The site considered here, on a nucleotidyl transferase AbiEii/AbiGii toxin family protein from an Acidobacteriota bacterium, mixes exposed nonpolar side chains with charged residues and loop backbone. A 79-residue minibinder must cover the oily surface while satisfying any polar groups it removes from water. All structures and outcomes below are computational predictions, untested by experiment.

Target sequence: MNLQARIDRYRERGFQQLEAEILVLIEESAAALFTAFPDQLILVGGATLVLFYESPRLSRDLGLLASPTNIPRREEVEDVVRSSIQSIAETLGLGQLEFRKDIESPGFVKQWVLANHKALFSIDLTSIGGNVLEIHIVKKAIASAPEKIVATPSANYLLFQKCETFLNRRHVKARDAFDIHLLLSRGAHLDKNLQAHLERR

Starting binder: MSKKSDKFKFTKKDIEDIKEFFEELKKQAKKKKLTSKKRKKIKEKLKKLRKELKDDNFSDEEVDIFVDVFASYLILLLQ

Co-folded model of the target and the binder:
Amino acid sequence: MNLQARIDRYRERGFQQLEAEILVLIEESAAALFTAFPDQLILVGGATLVLFYESPRLSRDLGLLASPTNIPRREEVEDVVRSSIQSIAETLGLGQLEFRKDIESPGFVKQWVLANHKALFSIDLTSIGGNVLEIHIVKKAIASAPEKIVATPSANYLLFQKCETFLNRRHVKARDAFDIHLLLSRGAHLDKNLQAHLERR
Amino acid sequence: MSKKSDKFKFTKKDIEDIKEFFEELKKQAKKKKLTSKKRKKIKEKLKKLRKELKDDNFSDEEVDIFVDVFASYLILLLQ
């Protein structure tokens, strides 16, 4: 699928031009990362909802989980992403991309992808502990490149995570309630195991 | 992140679909016996959700409908 057709698909879903361009860059970045780091990453967060569940909300966070013993370095992630999207960014008139470190801590690394000093999206890499080995993982194909497969939590697990966040985060966010509704409307449900985990938390 | 670019609004069809199934969801949710601690937690969270929706410029009707249905969701999702 050519670049303009990819942007047009997001525009038809109601995204503005820059938002559609950012989503194409996020999609390419995810595809490149899963190719470069096979079996090391799990795609999470709002990007999964936009890419696989037709969310109408823009998420500017490309969220990734990795094992602490097999986690890419920030610079390796930067190199893979820059190599995959720099020419697309130039074709879109965004110029030379800048990558800016925001947070670098033992369990969480965040960096921004910028064009013309304006943040486009972040790449958020979280180290997961042993308990997250119980995540229900599924494989999803990238719509614009069906041979590119990403690992992501199942819709049921995403629903569980959103419910847990909504019930247990100090500050309530309307976006989490909308995401719960979205996932339910797409057929997600909590099985008895997930319900039991939610109730114990 | 801009709140304007991140906001989601229900379509008229979304509201109509929710209304169609609302009474059955409400009946099922009323049959659930939750601890008083869980009921209090849900009530507190729904109060905050109502405030967030009003801050996002949803109409009073949209807020009332979504919060009522969402309450039923939470009650039914918890066991």

Each variant is built on, and compared with, the incumbent, meaning the best design so far.

## Variant 1: F10Y/K41R

With F10Y/K41R in place, the binder is predicted to underperform the incumbent. Loop residue Y10 engages target F178 more fully than F10 does. In helix 2, R41 keeps the hydrogen bond to target N168 and adds one to the R201 backbone, but gives up contact with L167. Binder Q79 also loses its backbone bond to target E199. These losses may outweigh the gains.

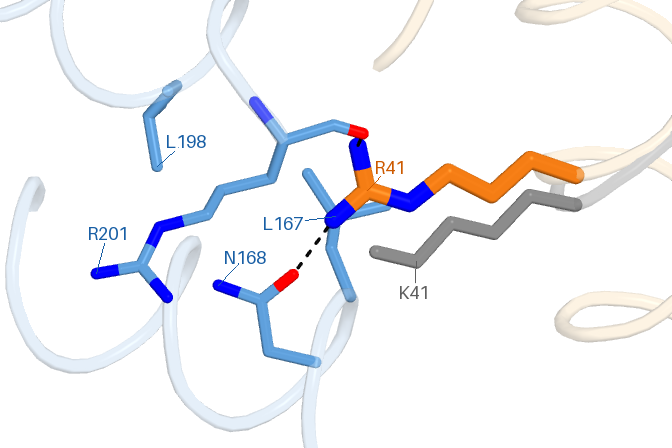
K41R beside target L167, N168, L198 and R201, with the old side chain gray, the new one orange and target residues blue. These views use one predicted model apiece and draw its polar contacts as dashes; the text counts only contacts that most of the models share.

## Variant 2: E52M

As a variant of the incumbent, E52M is a far weaker predicted binder. The helix 2 glutamate only grazes target V172 and A174, yet with methionine the binder cannot be placed reliably. Such light contacts do not explain so large an effect.

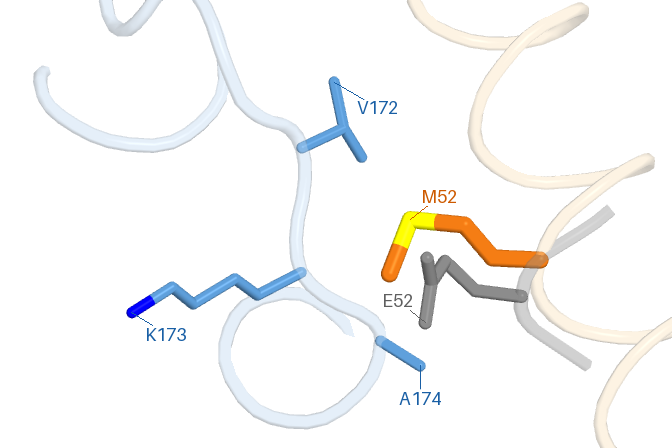
E52M with target V172, K173 and A174.

## Variant 3: Y73F

Against the target, the Y73F form is expected to perform far worse than the incumbent. In helix 3, Y73 lies against target H181 and L184 and hydrogen-bonds to H181. Removing its hydroxyl leaves no dependable model of the complex, suggesting that the histidine needs a polar partner.

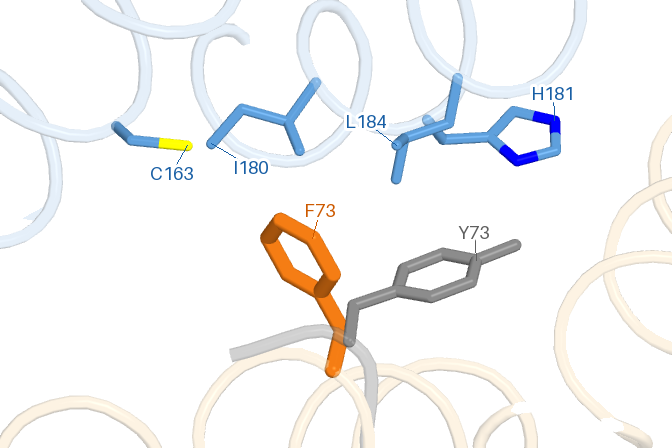
Y73F with target C163, I180, H181 and L184.

## Variant 4: Q79N

The modelled interaction of the Q79N variant keeps roughly the incumbent's strength. The shorter C-terminal residue trades contact with target Q195 for a backbone hydrogen bond to it, retaining the bond to E199. Q79 stays.

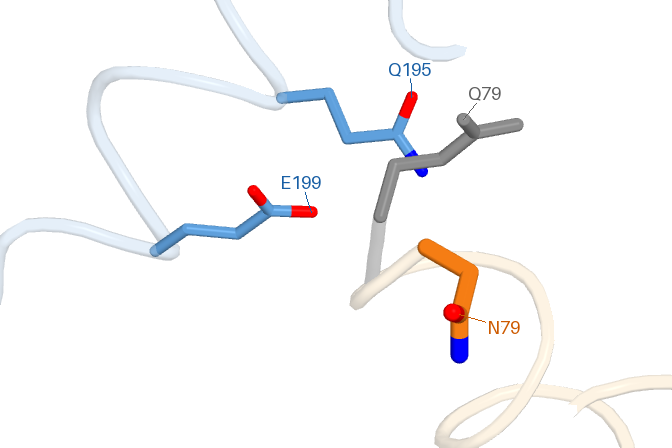
Q79N with target Q195 and E199.

## Variant 5: F8Y/Y73E

The predicted consequence of F8Y/Y73E is greatly strengthened binding, and this becomes the incumbent. Loop residue Y8 keeps contact with target F178 and extends to P56. E73 preserves the H181 hydrogen bond and the contacts with H181 and L184. Together with Y73F, this suggests that hydrogen bonding matters more here than an aromatic ring, although neither mutation can be credited alone.

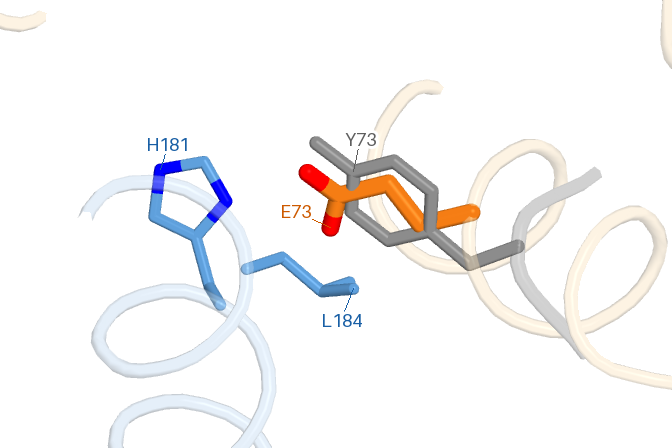
Y73E with target H181 and L184.

## Variant 6: E52F

With E52F in place, the modelled binder falls far below the incumbent. E52 now rests against target A174, whereas F52 merely brushes V172, and binder F66 loses contact with target H181. Since methionine also fares badly, this position may need charge or polarity, perhaps because target K173 is nearby.

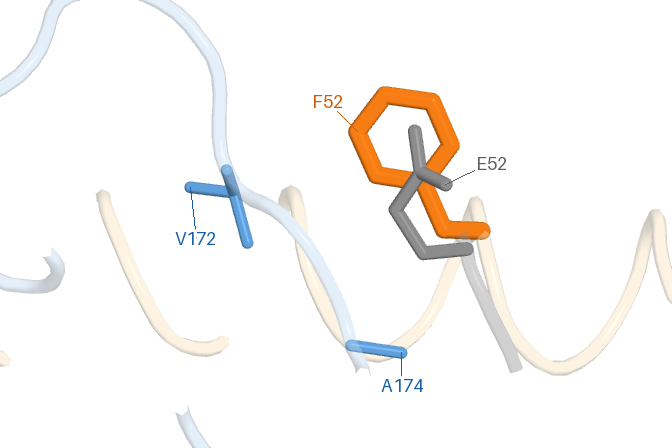
E52F with target V172 and A174.

## Variant 7: I18F/L25K/K48Q

I18F/L25K/K48Q is a stronger predicted binder than the incumbent and replaces it. In helix 1, F18 reaches target H181, which I18 no longer touches consistently, while position 25 has no lasting target contact as either residue. In helix 2, Q48 retains contact with target V172 and adds a hydrogen bond to its backbone. Either new interaction could contribute.

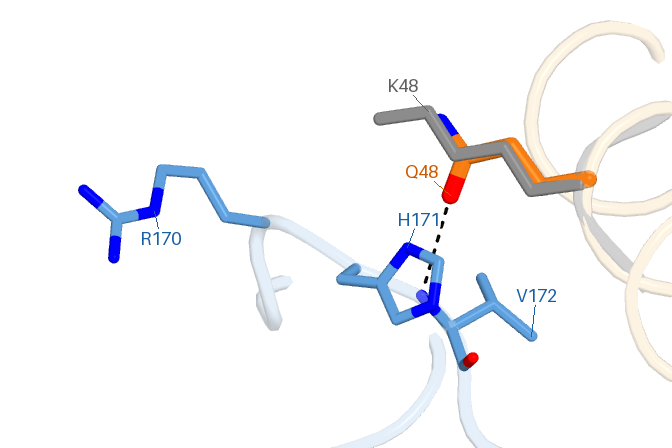
K48Q with target R170, H171 and V172.

## Variant 8: K45V/L77Y

The K45V/L77Y form is expected to perform far worse than the incumbent, and yields no reliable bound arrangement. K45 lays its long chain across target F166, L167 and V172 and hydrogen-bonds to the R169 backbone, a dual role valine cannot fill. L77 nestles among target L159, L184 and L190, where tyrosine may be too bulky. Either mutation could be responsible.

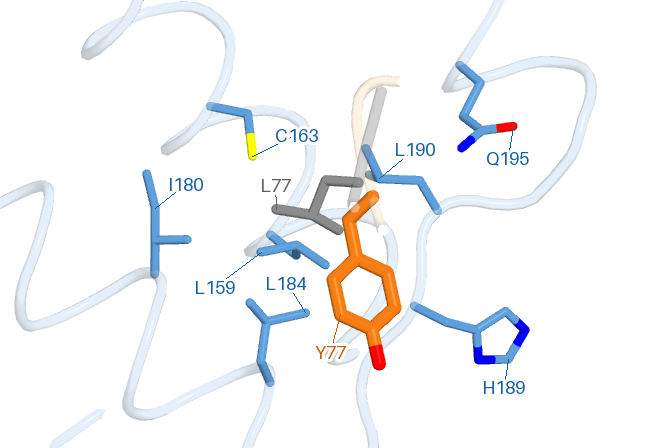
L77Y with target L159, C163, I180, L184, H189, L190 and Q195.

## Variant 9: F18W/L49I

The F18W/L49I interaction is predicted to lose strength against the incumbent. W18 adds a hydrogen bond to target H181, while the branched I49 keeps target F166 and A174 but exchanges A177 for V172. Despite other new contacts along helix 2, the losses include binder K38's salt bridge with target E199 and binder L53's contact with target F178. The helix may sit less favorably.

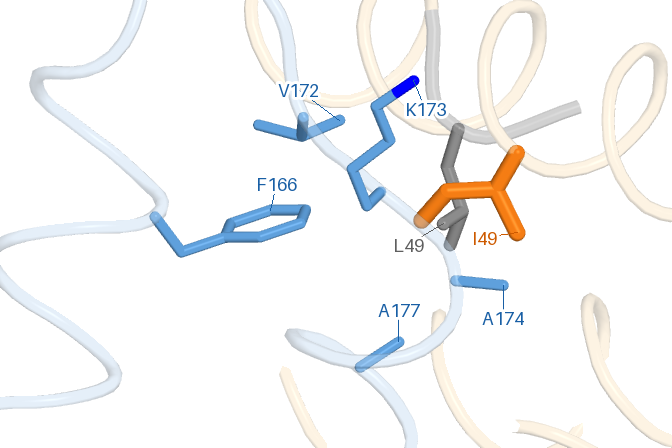
L49I with target F166, V172, K173, A174 and A177.

## Variant 10: F70E

F70E results in much weaker predicted binding than the incumbent's. From helix 3, F70 covers target F166, A177 and I180, whereas glutamate retains only A177. Neighboring binder residues F66 and L74 also lose contacts. A carboxylate on this nonpolar patch probably sheds water without compensation.

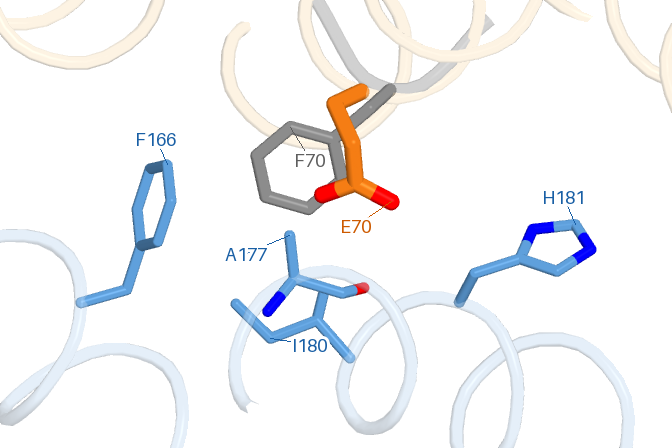
F70E with target F166, A177, I180 and H181.

## Variant 11: V69L

With V69L in place, the binder is predicted to outbind the incumbent, and the mutation is carried forward. Both residues only skim target H181, and binder K41 and L77 lose interactions with target N168 and L159, respectively, so the contacts do not explain the gain. Leucine's greater helix propensity may stabilize helix 3.

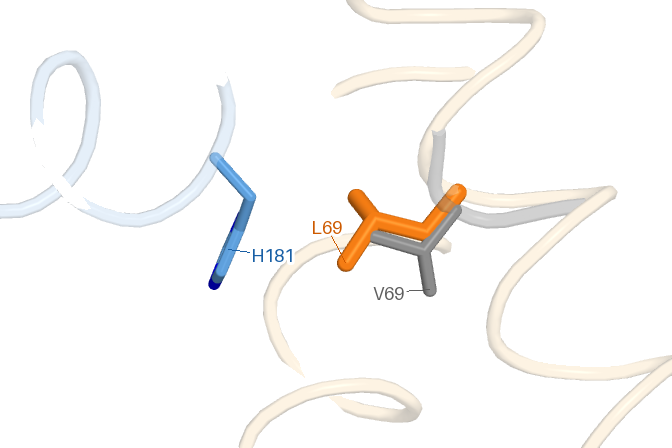
V69L with target H181.

## Variant 12: S5Y/F18T/L78T

Relative to the incumbent, S5Y/F18T/L78T is a weaker predicted binder. Y5 gains contact with target F178, but binder F10 loses it. T18 no longer reaches target H181, and T78 makes only glancing contacts where L78 lies against target L198 and E199. Shrinking two nonpolar side chains plausibly costs more than the added ring supplies.

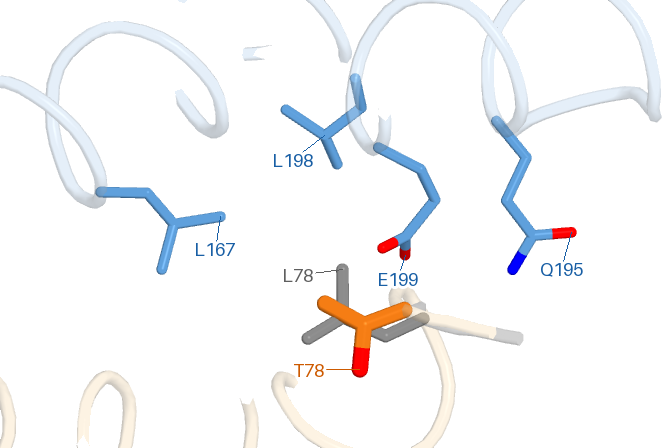
L78T with target L167, Q195, L198 and E199.

## Variant 13: D6N/L78F

The D6N/L78F form is expected to perform on a par with the incumbent, which is retained. N6 comes just within reach of target R57, while F78 keeps target L198 and E199 and adds L167. Position 78 seems to tolerate a larger hydrophobic residue without evident benefit.

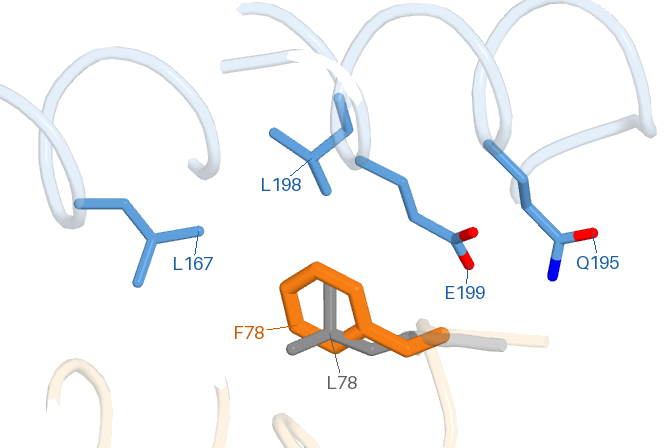
L78F with target L167, Q195, L198 and E199.

## Variant 14: Q48L/F58A

The modelled Q48L/F58A interaction loses strength against the incumbent. L48 still touches target V172 but cannot hydrogen-bond to its backbone through the side chain, and loop residue A58 is too short to replace F58 against target F178. The two losses cannot be weighed separately.

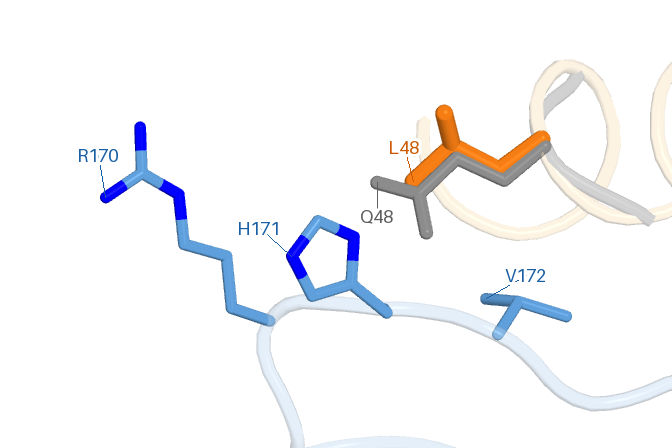
Q48L with target R170, H171 and V172.

## Variant 15: F10G/F21L

The predicted consequence of F10G/F21L is weaker binding than the incumbent's. G10 abandons target F178, and in helix 1, L21 scarcely reaches target H181, against which F21 rests. Reduced aromatic coverage is a likely cause, and glycine may also loosen the loop.

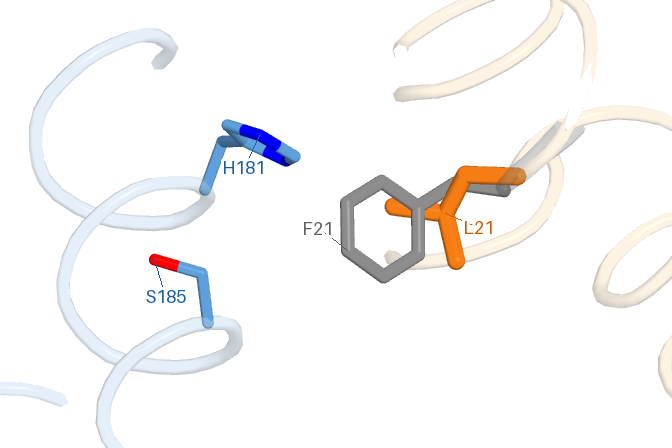
F21L with target H181 and S185.

## Variant 16: Q79N

With Q79N introduced into the present incumbent, predicted binding is again about equal, and Q79 stays. N79 loses the hydrogen bonds to target Q195 and E199, keeping only faint contact with Q195. This suggests that the terminal bonds contribute little.

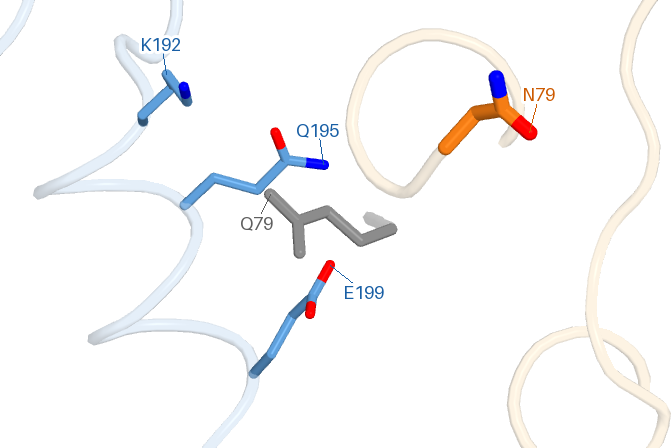
Q79N with target K192, Q195 and E199.

## Variant 17: F10I/F58Y/L76W

As a variant of the incumbent, F10I/F58Y/L76W is a weaker predicted binder. I10 loses target F178, Y58 preserves contact with it, and W76 forfeits the marginal contact of L76 with target Q195. Binder D14 gains a hydrogen bond to target H181, but binder F18 leaves that histidine. Thinner aromatic coverage may again be responsible.

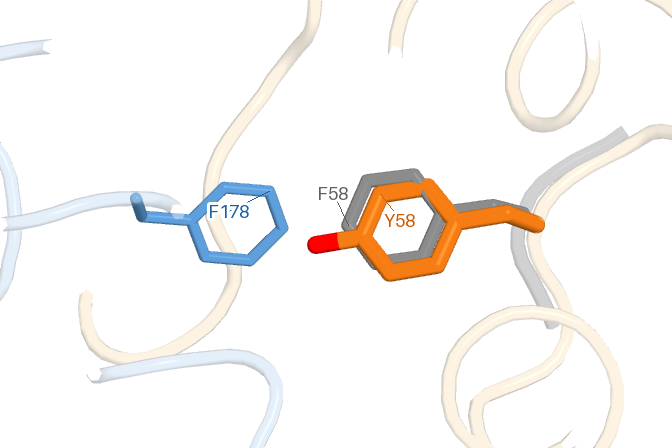
F58Y with target F178.

## The resulting design

The best design is variant 11, which carries F8Y/I18F/L25K/K48Q/V69L/Y73E. It has a confidently modelled interface and is predicted to bind far better than the starting binder.

Final binder: MSKKSDKYKFTKKDIEDFKEFFEEKKKQAKKKKLTSKKRKKIKEKLKQLRKELKDDNFSDEEVDIFVDLFASELILLLQ

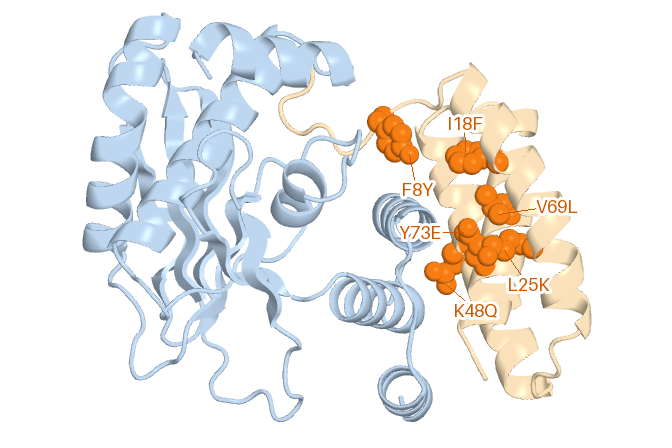
The final complex, with the target pale blue, the binder pale orange and side chains that differ from the start as orange spheres.

The predictions favor a broad nonpolar face with well-placed polar groups. Binder F70 covers target F166, A177 and I180, flanked by L49 and L74, while L77 and L78 meet target L184, L190 and L198. Target F178 is surrounded by binder Y8, F10, L53, F58 and F66. Target H181 takes aromatic contacts from binder F18, F21 and F66, and appears to need a hydrogen-bonding side chain at position 73, glutamate in the best design.

Along the target loop from R169 to V172, the favored binder residues are K45 and Q48, which combine nonpolar contact with hydrogen bonds to the backbone. Leucine is preferred to valine at binder position 69, and positions 78 and 79 tolerate conservative changes.

Single mutations argue against glutamate at binder position 70, phenylalanine at 73, and large nonpolar replacements for E52. Less certainly, because the mutations come in combination, the predictions also disfavor shrinking the aromatics around target F178 and H181, shortening binder K45 or enlarging L77.